User: How can a minibinder grip a site where an exposed strand edge needs hydrogen-bond partners, and greasy side chains lie among charged ones? The target is a DUF6314 domain-containing protein from Rhodobacterales.

Target: MLTLADFAGTWRLHRTIEDHLGPPGRFEGVASLRPEGDGLRYREDGVLRLGDGPAMAAHRDYLWHHAGDLIEVRFPDGRPFHAFRPEGCAPGTDHPCGLDLYRVTYDVTAWPAWGTEWVVTGPAKDYRMRSAYRRA

Starting binder: MKKTTVRQFTERGEEVGSLVSVAPSSSSPFADPDFGLRVALKAVFGNDNPTLVLESSEGGVRRFRAWDDIKKQRIEVEEEEQ

Computed backbone of the complex, before any changes:
């Protein structure tokens, strides 16, 4: 089983978005996980493109912490977002958000390559987002 | 060209993320003057567009704010003619 420290460093990030209610998406960039307090700060920076639309620079931050045997991902103010077991290919905890449901799977079976898949469903949402990470 | 920047913050002011889009300004009288704004908002929020409140419009720059009560996030949007 991996530990939080195994994720530390810089990762090349490739992401695809399959959206049933909008254009498909691609994101290319870099994710870093760097020590901050007793955890890691996750930051991704990259370029998003939806369909044939303009290139859009974007970033996103989270905090990663141990929570027993799990890794808990938090928003930057420390509120919990979801948690996962850093082992095999398994679902993390679901994140309900209003009428929407965010479901995630973490796959570390090909470490140090790893990935996530988000499936998001709701009255106005129906998309799947896959992210692939490789050491930079 | 119009540059639209969307920034998301926690209630305490920690930045969660941002997106910057640059889109052509329209020269057609029938074109949507808010096309660039809608592209940026679609990219960040999908089909769940927030209700924006205009805070200022001066010097070719429009600034908006919104509150996402579900995610507990402050949203700041700036649109600037390039």
């Amino acid at each position: 089983m991996l530990t939080l420290a195994d994720f530390a460093g810089t990762w090349r990030l490739h992401r695809t978005i399959e959206d049933h209610l909008g254009p498909p998406g691609r994101f290319e960039g870099v994710a870093s996980l760097r020590p901050e307090g007793d955890g890691l700060r996750y930051r991704e920076d990259g370029v998003l493109r939806l369909g044939d639309g303009p290139a859009m620079a974007a970033h996103r931050d989270y905090l990663w912490h141990h929570a027993g045997d799990l890794i808990e991902v938090r928003f930057p103010d420390g509120r919990p977002f979801h948690a996962f077991r850093p082992e095999g290919c398994a679902p993390g905890t679901d994140h309900p958000c209003g009428l929407d449901l965010y479901r995630v799977t973490y796959d570390v079976t090909a470490w140090p390559a790893w990935g996530t898949e988000w499936v998001v469903t709701g009255p106005a949402k129906d998309y799947r987002m896959r992210s692939a990470y490789r050491r930079a | 060209m119009k540059k639209t920047t969307v920034r998301q913050f926690t209630e305490r002011g920690e930045e969660v993320g941002s997106l910057v889009s640059v889109a052509p300004s329209s020269s057609s009288p029938f074109a949507d003057p808010d096309f660039g704004l809608r592209v940026a908002l679609k990219a960040v929020f999908g089909n769940d567009n927030p209700t924006l409140v205009l805070e200022s419009s001066e010097g070719g720059v429009r600034r908006f704010r919104a509150w996402d009560d579900i995610k507990k996030q402050r949203i700041e949007v700036e649109e600037e003619e390039q």

Expert: The starting design pairs its second strand with that edge: binder Val16, Ser18 and Val20 make backbone hydrogen bonds to target Asp61, His59 and Ala57. Its first helix rests against target Pro54 and Met56. All structures and outcomes here are computed predictions, judged at the interface rather than measured.

User: What happens on swapping binder glutamate 14 to serine and glycine 17 to lysine?

Expert: The mutant ranks far lower than the start. Loop residue Ser14 still touches target Pro76. On the second strand, Lys17 leans on target Arg60, which loses its contacts with binder Gln8 and Val16. The long, positive lysine may disturb that arginine, though neither swap is tested alone.

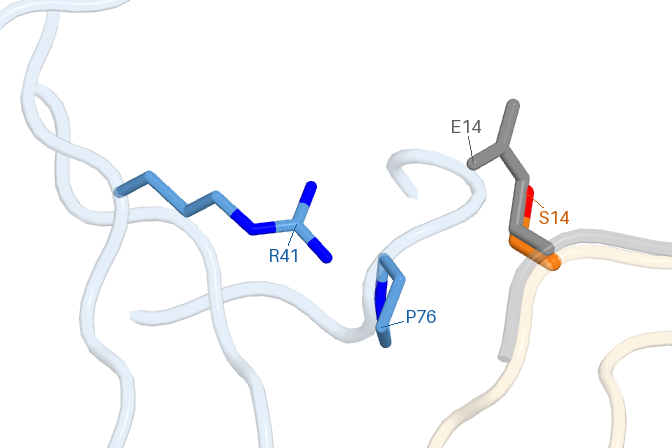
Glutamate 14 to serine, with the old side chain gray, the new one orange, and target Arg41 and Pro76 blue. Throughout, dashed lines are the polar contacts of just the one model drawn; the text goes by what most predictions agree on, which may be fewer bonds.

User: And glutamine 8 to serine with threonine 10 to alanine?

Expert: This also ranks far lower. In the first strand, Ser8 seems too short to keep glutamine's hydrogen bond to target Arg60. Loop residue Ala10 retains target Asp77 but loses Pro76, and the binder shifts.

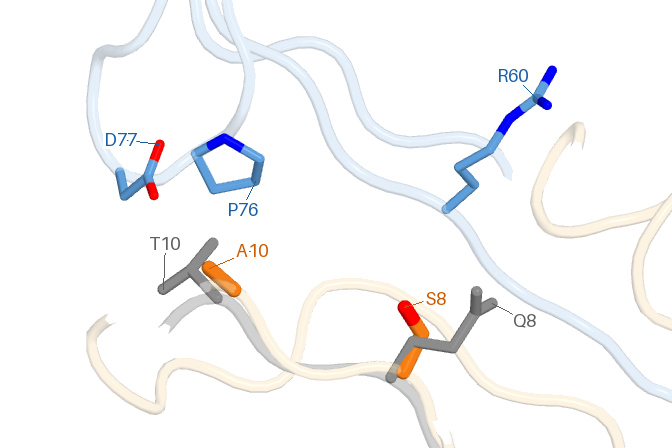
Glutamine 8 to serine and threonine 10 to alanine, with target Arg60, Pro76 and Asp77.

User: What about threonine 10 to tryptophan and valine 16 to threonine?

Expert: The ranking is far lower. Originally, Thr10 touches target Pro76 and Asp77, and Val16 touches target Arg60 and Pro76. The mutant cannot be placed reliably, so no new contacts explain the drop.

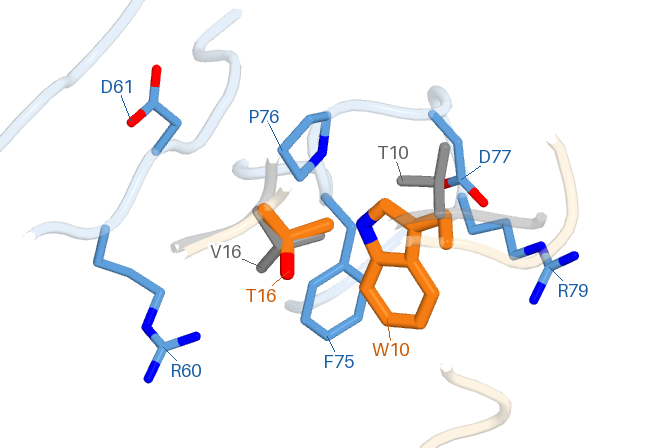
Threonine 10 to tryptophan and valine 16 to threonine, with target Arg60, Asp61, Pro76 and Asp77.

User: Isoleucine 70 to valine and lysine 72 to glycine?

Expert: That pair ranks far lower too. Loop residue Val70 keeps target Cys97 and trades Gly98 for His95 and Tyr102, while Gly72's backbone bonds to target Arg79. Elsewhere, contacts with target Pro76, Arg60 and Ala124 disappear. Glycine might also loosen the binder's fifth strand.

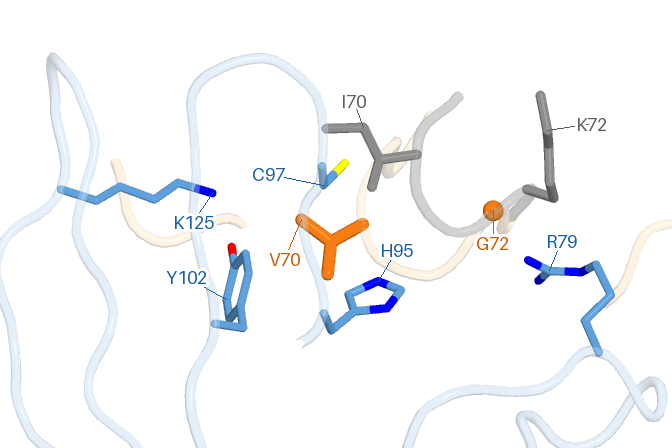
Isoleucine 70 to valine and lysine 72 to glycine, the old binder overlaid on the new pose, with target Arg79, His95 and Cys97.

User: How do threonine 10 to arginine and serine 18 to tyrosine fare?

Expert: They rank far lower, leaving the start as the running best. Ser18 originally bonds to target His59 through both backbone and side chain. Tyrosine may be too bulky there, but without a dependable pose the cause stays open.

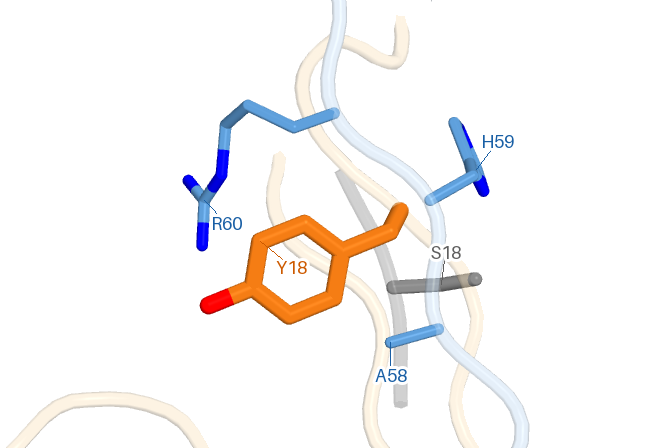
Serine 18 to tyrosine, overlaid on the earlier design's pose, with target Ala58, His59 and Arg60.

User: What of alanine 43 to histidine and lysine 71 to tryptophan?

Expert: This mutant ranks higher and becomes the running best. The binder shifts, and where helix residue Ala43 touched target Met56, His43 meets target Ile17 and Tyr127 and hydrogen-bonds to Asp19. Loop residue Trp71 keeps lysine's contacts with target Arg79 and Cys97 while adding Phe75, His95 and Tyr102. Its broad ring plausibly suits that aromatic pocket, although the swaps share the credit.

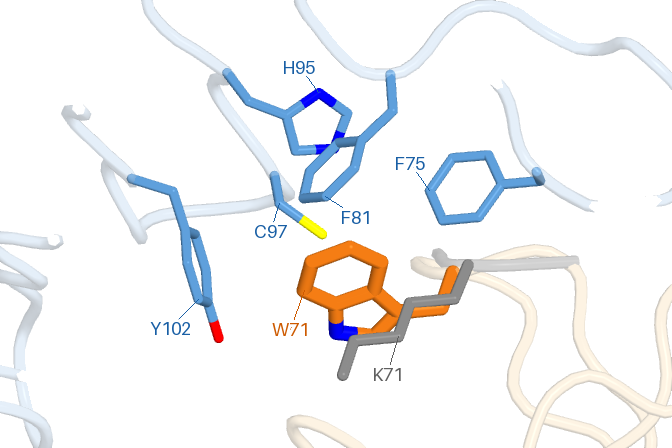
Lysine 71 to tryptophan, with target Phe75, His95, Cys97 and Tyr102.

User: From there, phenylalanine 35 to aspartate and valine 44 to leucine?

Expert: The ranking is essentially level, so neither is kept. Position 35 hardly engages the target either way. Helix residue Leu44 still touches target Arg60 but loses valine's backbone bond to it. That arginine also loses binder Gln8 and gains Phe45, perhaps in compensation.

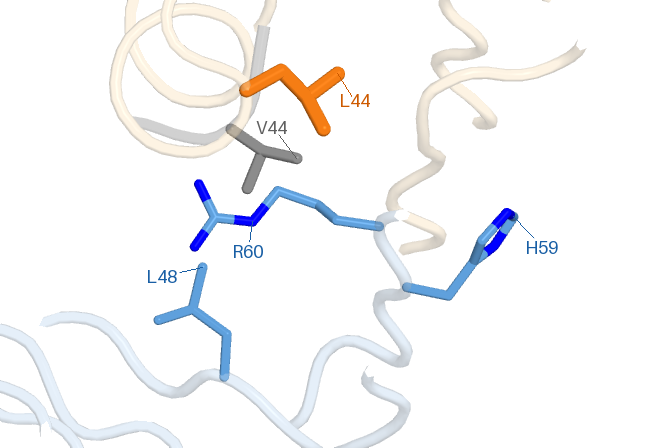
Valine 44 to leucine, with target Leu48, His59 and Arg60.

User: And glycine 36 to proline with glutamine 73 to threonine?

Expert: Together they rank higher, and both carry forward. Gly36 only grazed target Leu50, whereas Pro36 rests on target Pro54. Proline may also steady the start of the helix. Position 73, on the fifth strand, remains marginal to the interface.

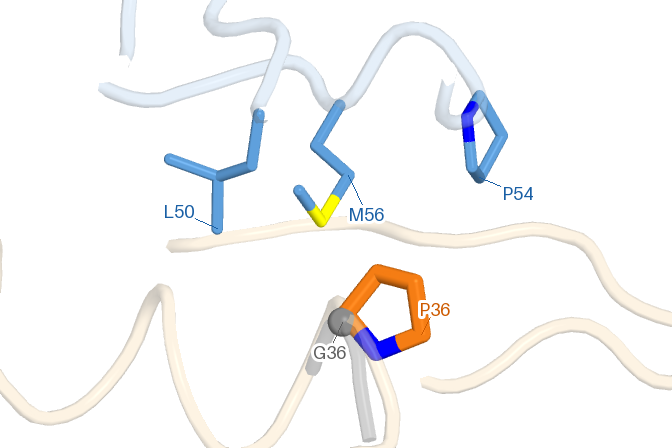
Glycine 36 to proline, with target Leu50, Pro54 and Met56.

User: What comes of valine 39 to glutamate and phenylalanine 45 to arginine?

Expert: A far lower ranking. Glu39 keeps valine's contact with target Leu50 but approaches the negative Asp19. Arg45 reaches target Tyr62, Phe81 and Trp118, yet sits near the positive Arg60, which phenylalanine merely brushed. Repulsion at these helix positions may outweigh the gains, and the pose moves.

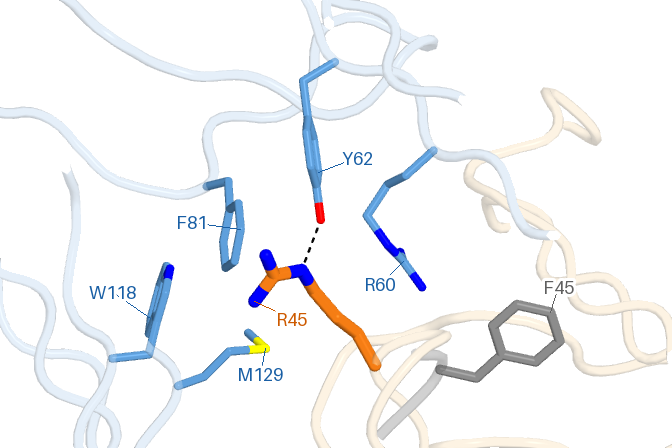
Phenylalanine 45 to arginine, with target Arg60, Tyr62, Phe81 and Trp118.

User: Leucine 19 to methionine and valine 20 to isoleucine?

Expert: These strand swaps rank lower. Met19 touches target Met56 as well as Ala58, and Ile20 keeps the backbone pairing with target Ala57. However, binder Ser18 loses a backbone bond to target His59, and binder Pro36 leaves target Pro54, suggesting a poorer fit nearby.

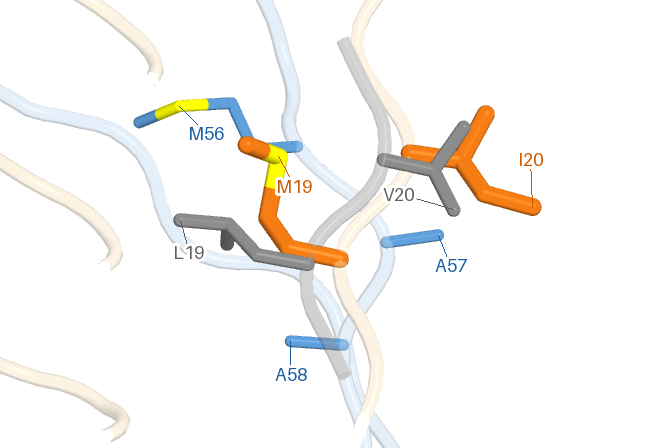
Leucine 19 to methionine and valine 20 to isoleucine, with target Met56, Ala57 and Ala58.

User: How about histidine 43 to alanine and tryptophan 71 to asparagine?

Expert: The mutant ranks lower. In a shifted pose, Ala43 returns to target Met56, giving up Ile17, Asp19 and Tyr127. Asn71 holds target Phe75 and Arg79 but loses His95, Cys97 and Tyr102. This supports the value of the two rings without separating their contributions.

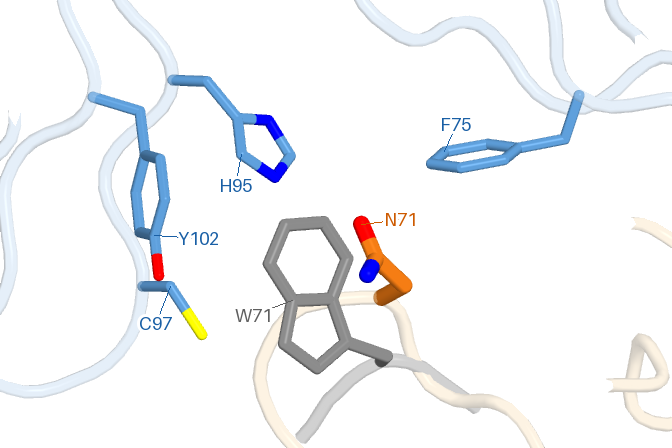
Tryptophan 71 to asparagine, with target Phe75, His95, Cys97 and Tyr102.

User: And alanine 31 to serine with isoleucine 70 to proline?

Expert: That ranks higher, and both join the running best. Position 31 has no lasting target contact before or after. Pro70 keeps target Cys97 and releases Gly98, while binder Trp71 gains target Phe81. Proline may shape the loop so that tryptophan seats better, though serine could contribute indirectly.

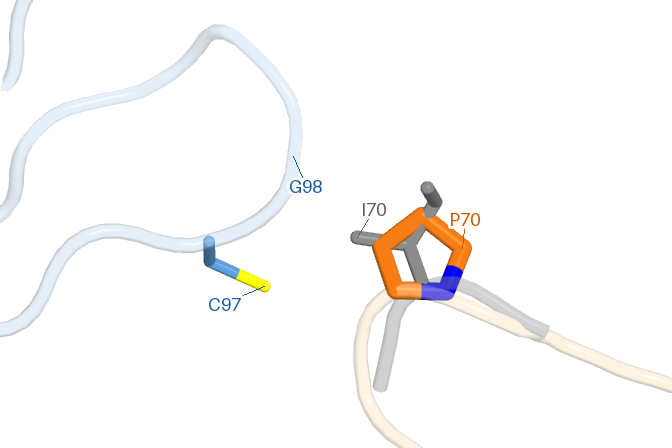
Isoleucine 70 to proline, with target Cys97 and Gly98.

User: What do glutamate 14 to valine and serine 21 to valine do?

Expert: They lower the ranking. Val14 touches target Pro76 and Asp77 as glutamate did, and strand residue Val21 keeps target Met56 while adding Pro54. The contacts don't explain the decline.

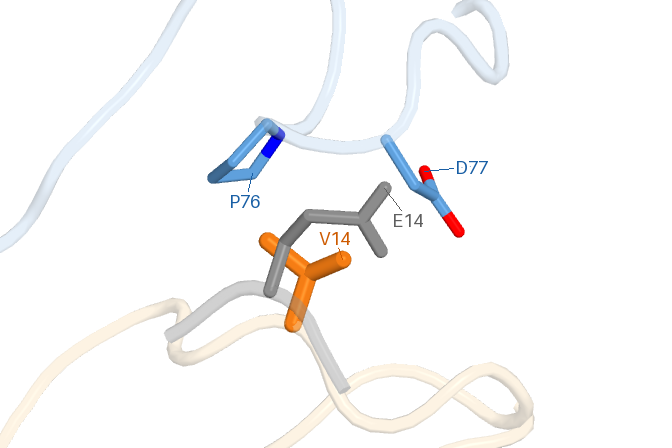
Glutamate 14 to valine, with target Pro76 and Asp77.

User: Histidine 43 to tyrosine and threonine 73 to aspartate?

Expert: This pair ranks lower. Tyr43 retains target Ile17 and the Asp19 hydrogen bond but exchanges Tyr127 for Leu50 and Met129. Asp73 forms a salt bridge with target Arg79, which threonine only skimmed, yet lies near the negative Asp77. The binder shifts, possibly from the larger ring or that repulsion.

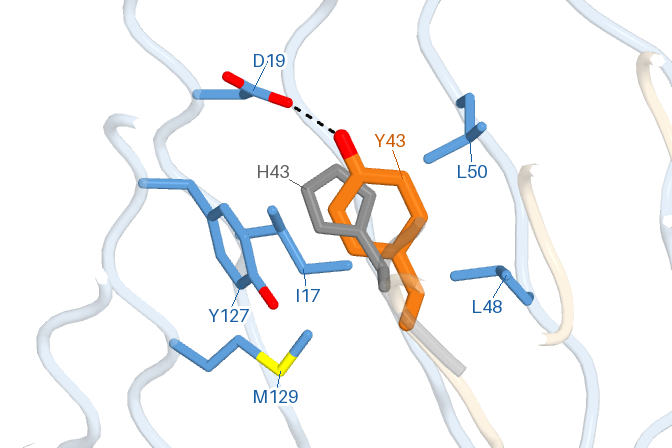
Histidine 43 to tyrosine, with target Ile17, Asp19, Leu50, Tyr127 and Met129.

User: What about valine 16 to leucine and leucine 37 to phenylalanine?

Expert: It ranks lower than the running best. Leu16 preserves valine's contacts with target Asp61 and Pro76, adding Arg60, Tyr62 and Phe75. Helix position 37 scarcely reaches target Met56 either way. The extra contacts offer no clear reason for the loss.

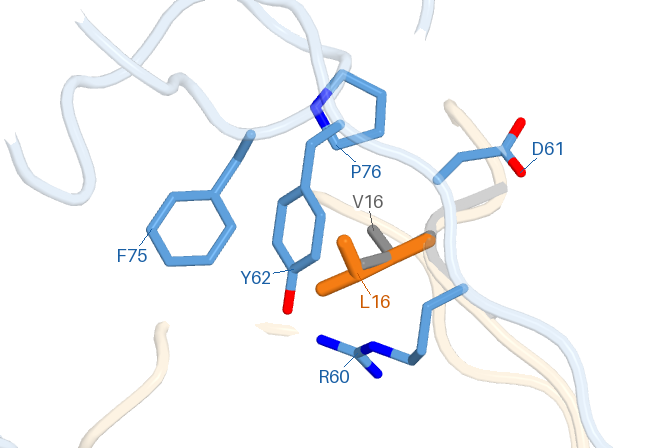
Valine 16 to leucine, with target Arg60, Asp61, Tyr62, Phe75 and Pro76.

User: And valine 20 to threonine with alanine 40 to leucine?

Expert: The mutant ranks far lower. Thr20 still pairs with target Ala57, and Leu40 still meets target Met56. But binder Ser18 loses a backbone bond to target His59, and binder Pro36 parts from target Pro54. Leucine may crowd the helix, or polar threonine may suit the strand less well.

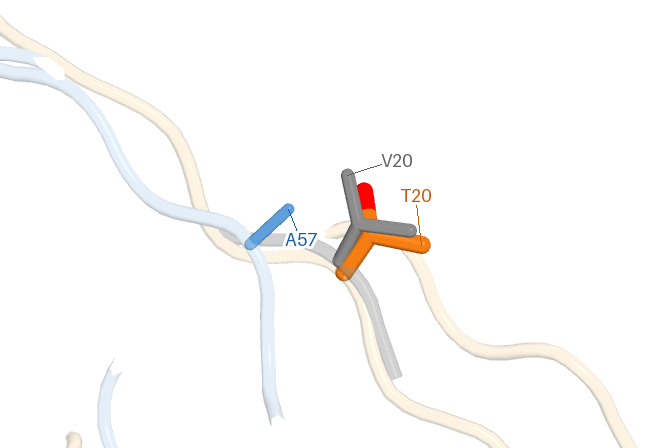
Valine 20 to threonine, with target Ala57.

User: Which design is best overall?

Expert: The one carrying Ser31, Pro36, His43, Pro70, Trp71 and Thr73. It ranks far higher than the start, and its interface is predicted with confidence.

Its sequence: MKKTTVRQFTERGEEVGSLVSVAPSSSSPFSDPDFPLRVALKHVFGNDNPTLVLESSEGGVRRFRAWDDPWKTRIEVEEEEQ

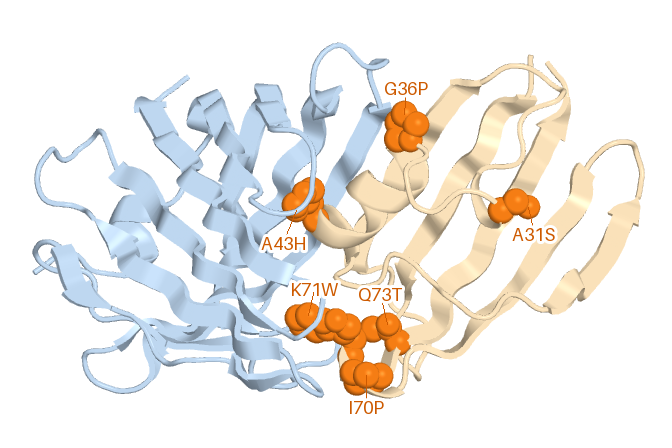
The final complex, target pale blue and binder pale orange, with side chains changed from the start as orange spheres.

User: So what does this target want from a binder?

Expert: The predictions favor a strand whose positions 16, 18 and 20 pair with target Asp61, His59 and Ala57, using compact valine, serine and valine side chains. On the binder helix, they favor modest nonpolar residues at 36, 39 and 40 against target Pro54, Leu50 and Met56, plus histidine at 43, which can both pack and hydrogen-bond to target Asp19. In the binder loop, they favor proline at 70 beside a large aromatic at 71, facing target Phe75, Phe81, His95, Cys97 and Tyr102.

They disfavor mutants that enlarge second-strand side chains, replace binder Thr10, or bring like charges near target Asp19, Arg60 or Asp77. Because the swaps all come in pairs, each single-position preference remains an inference.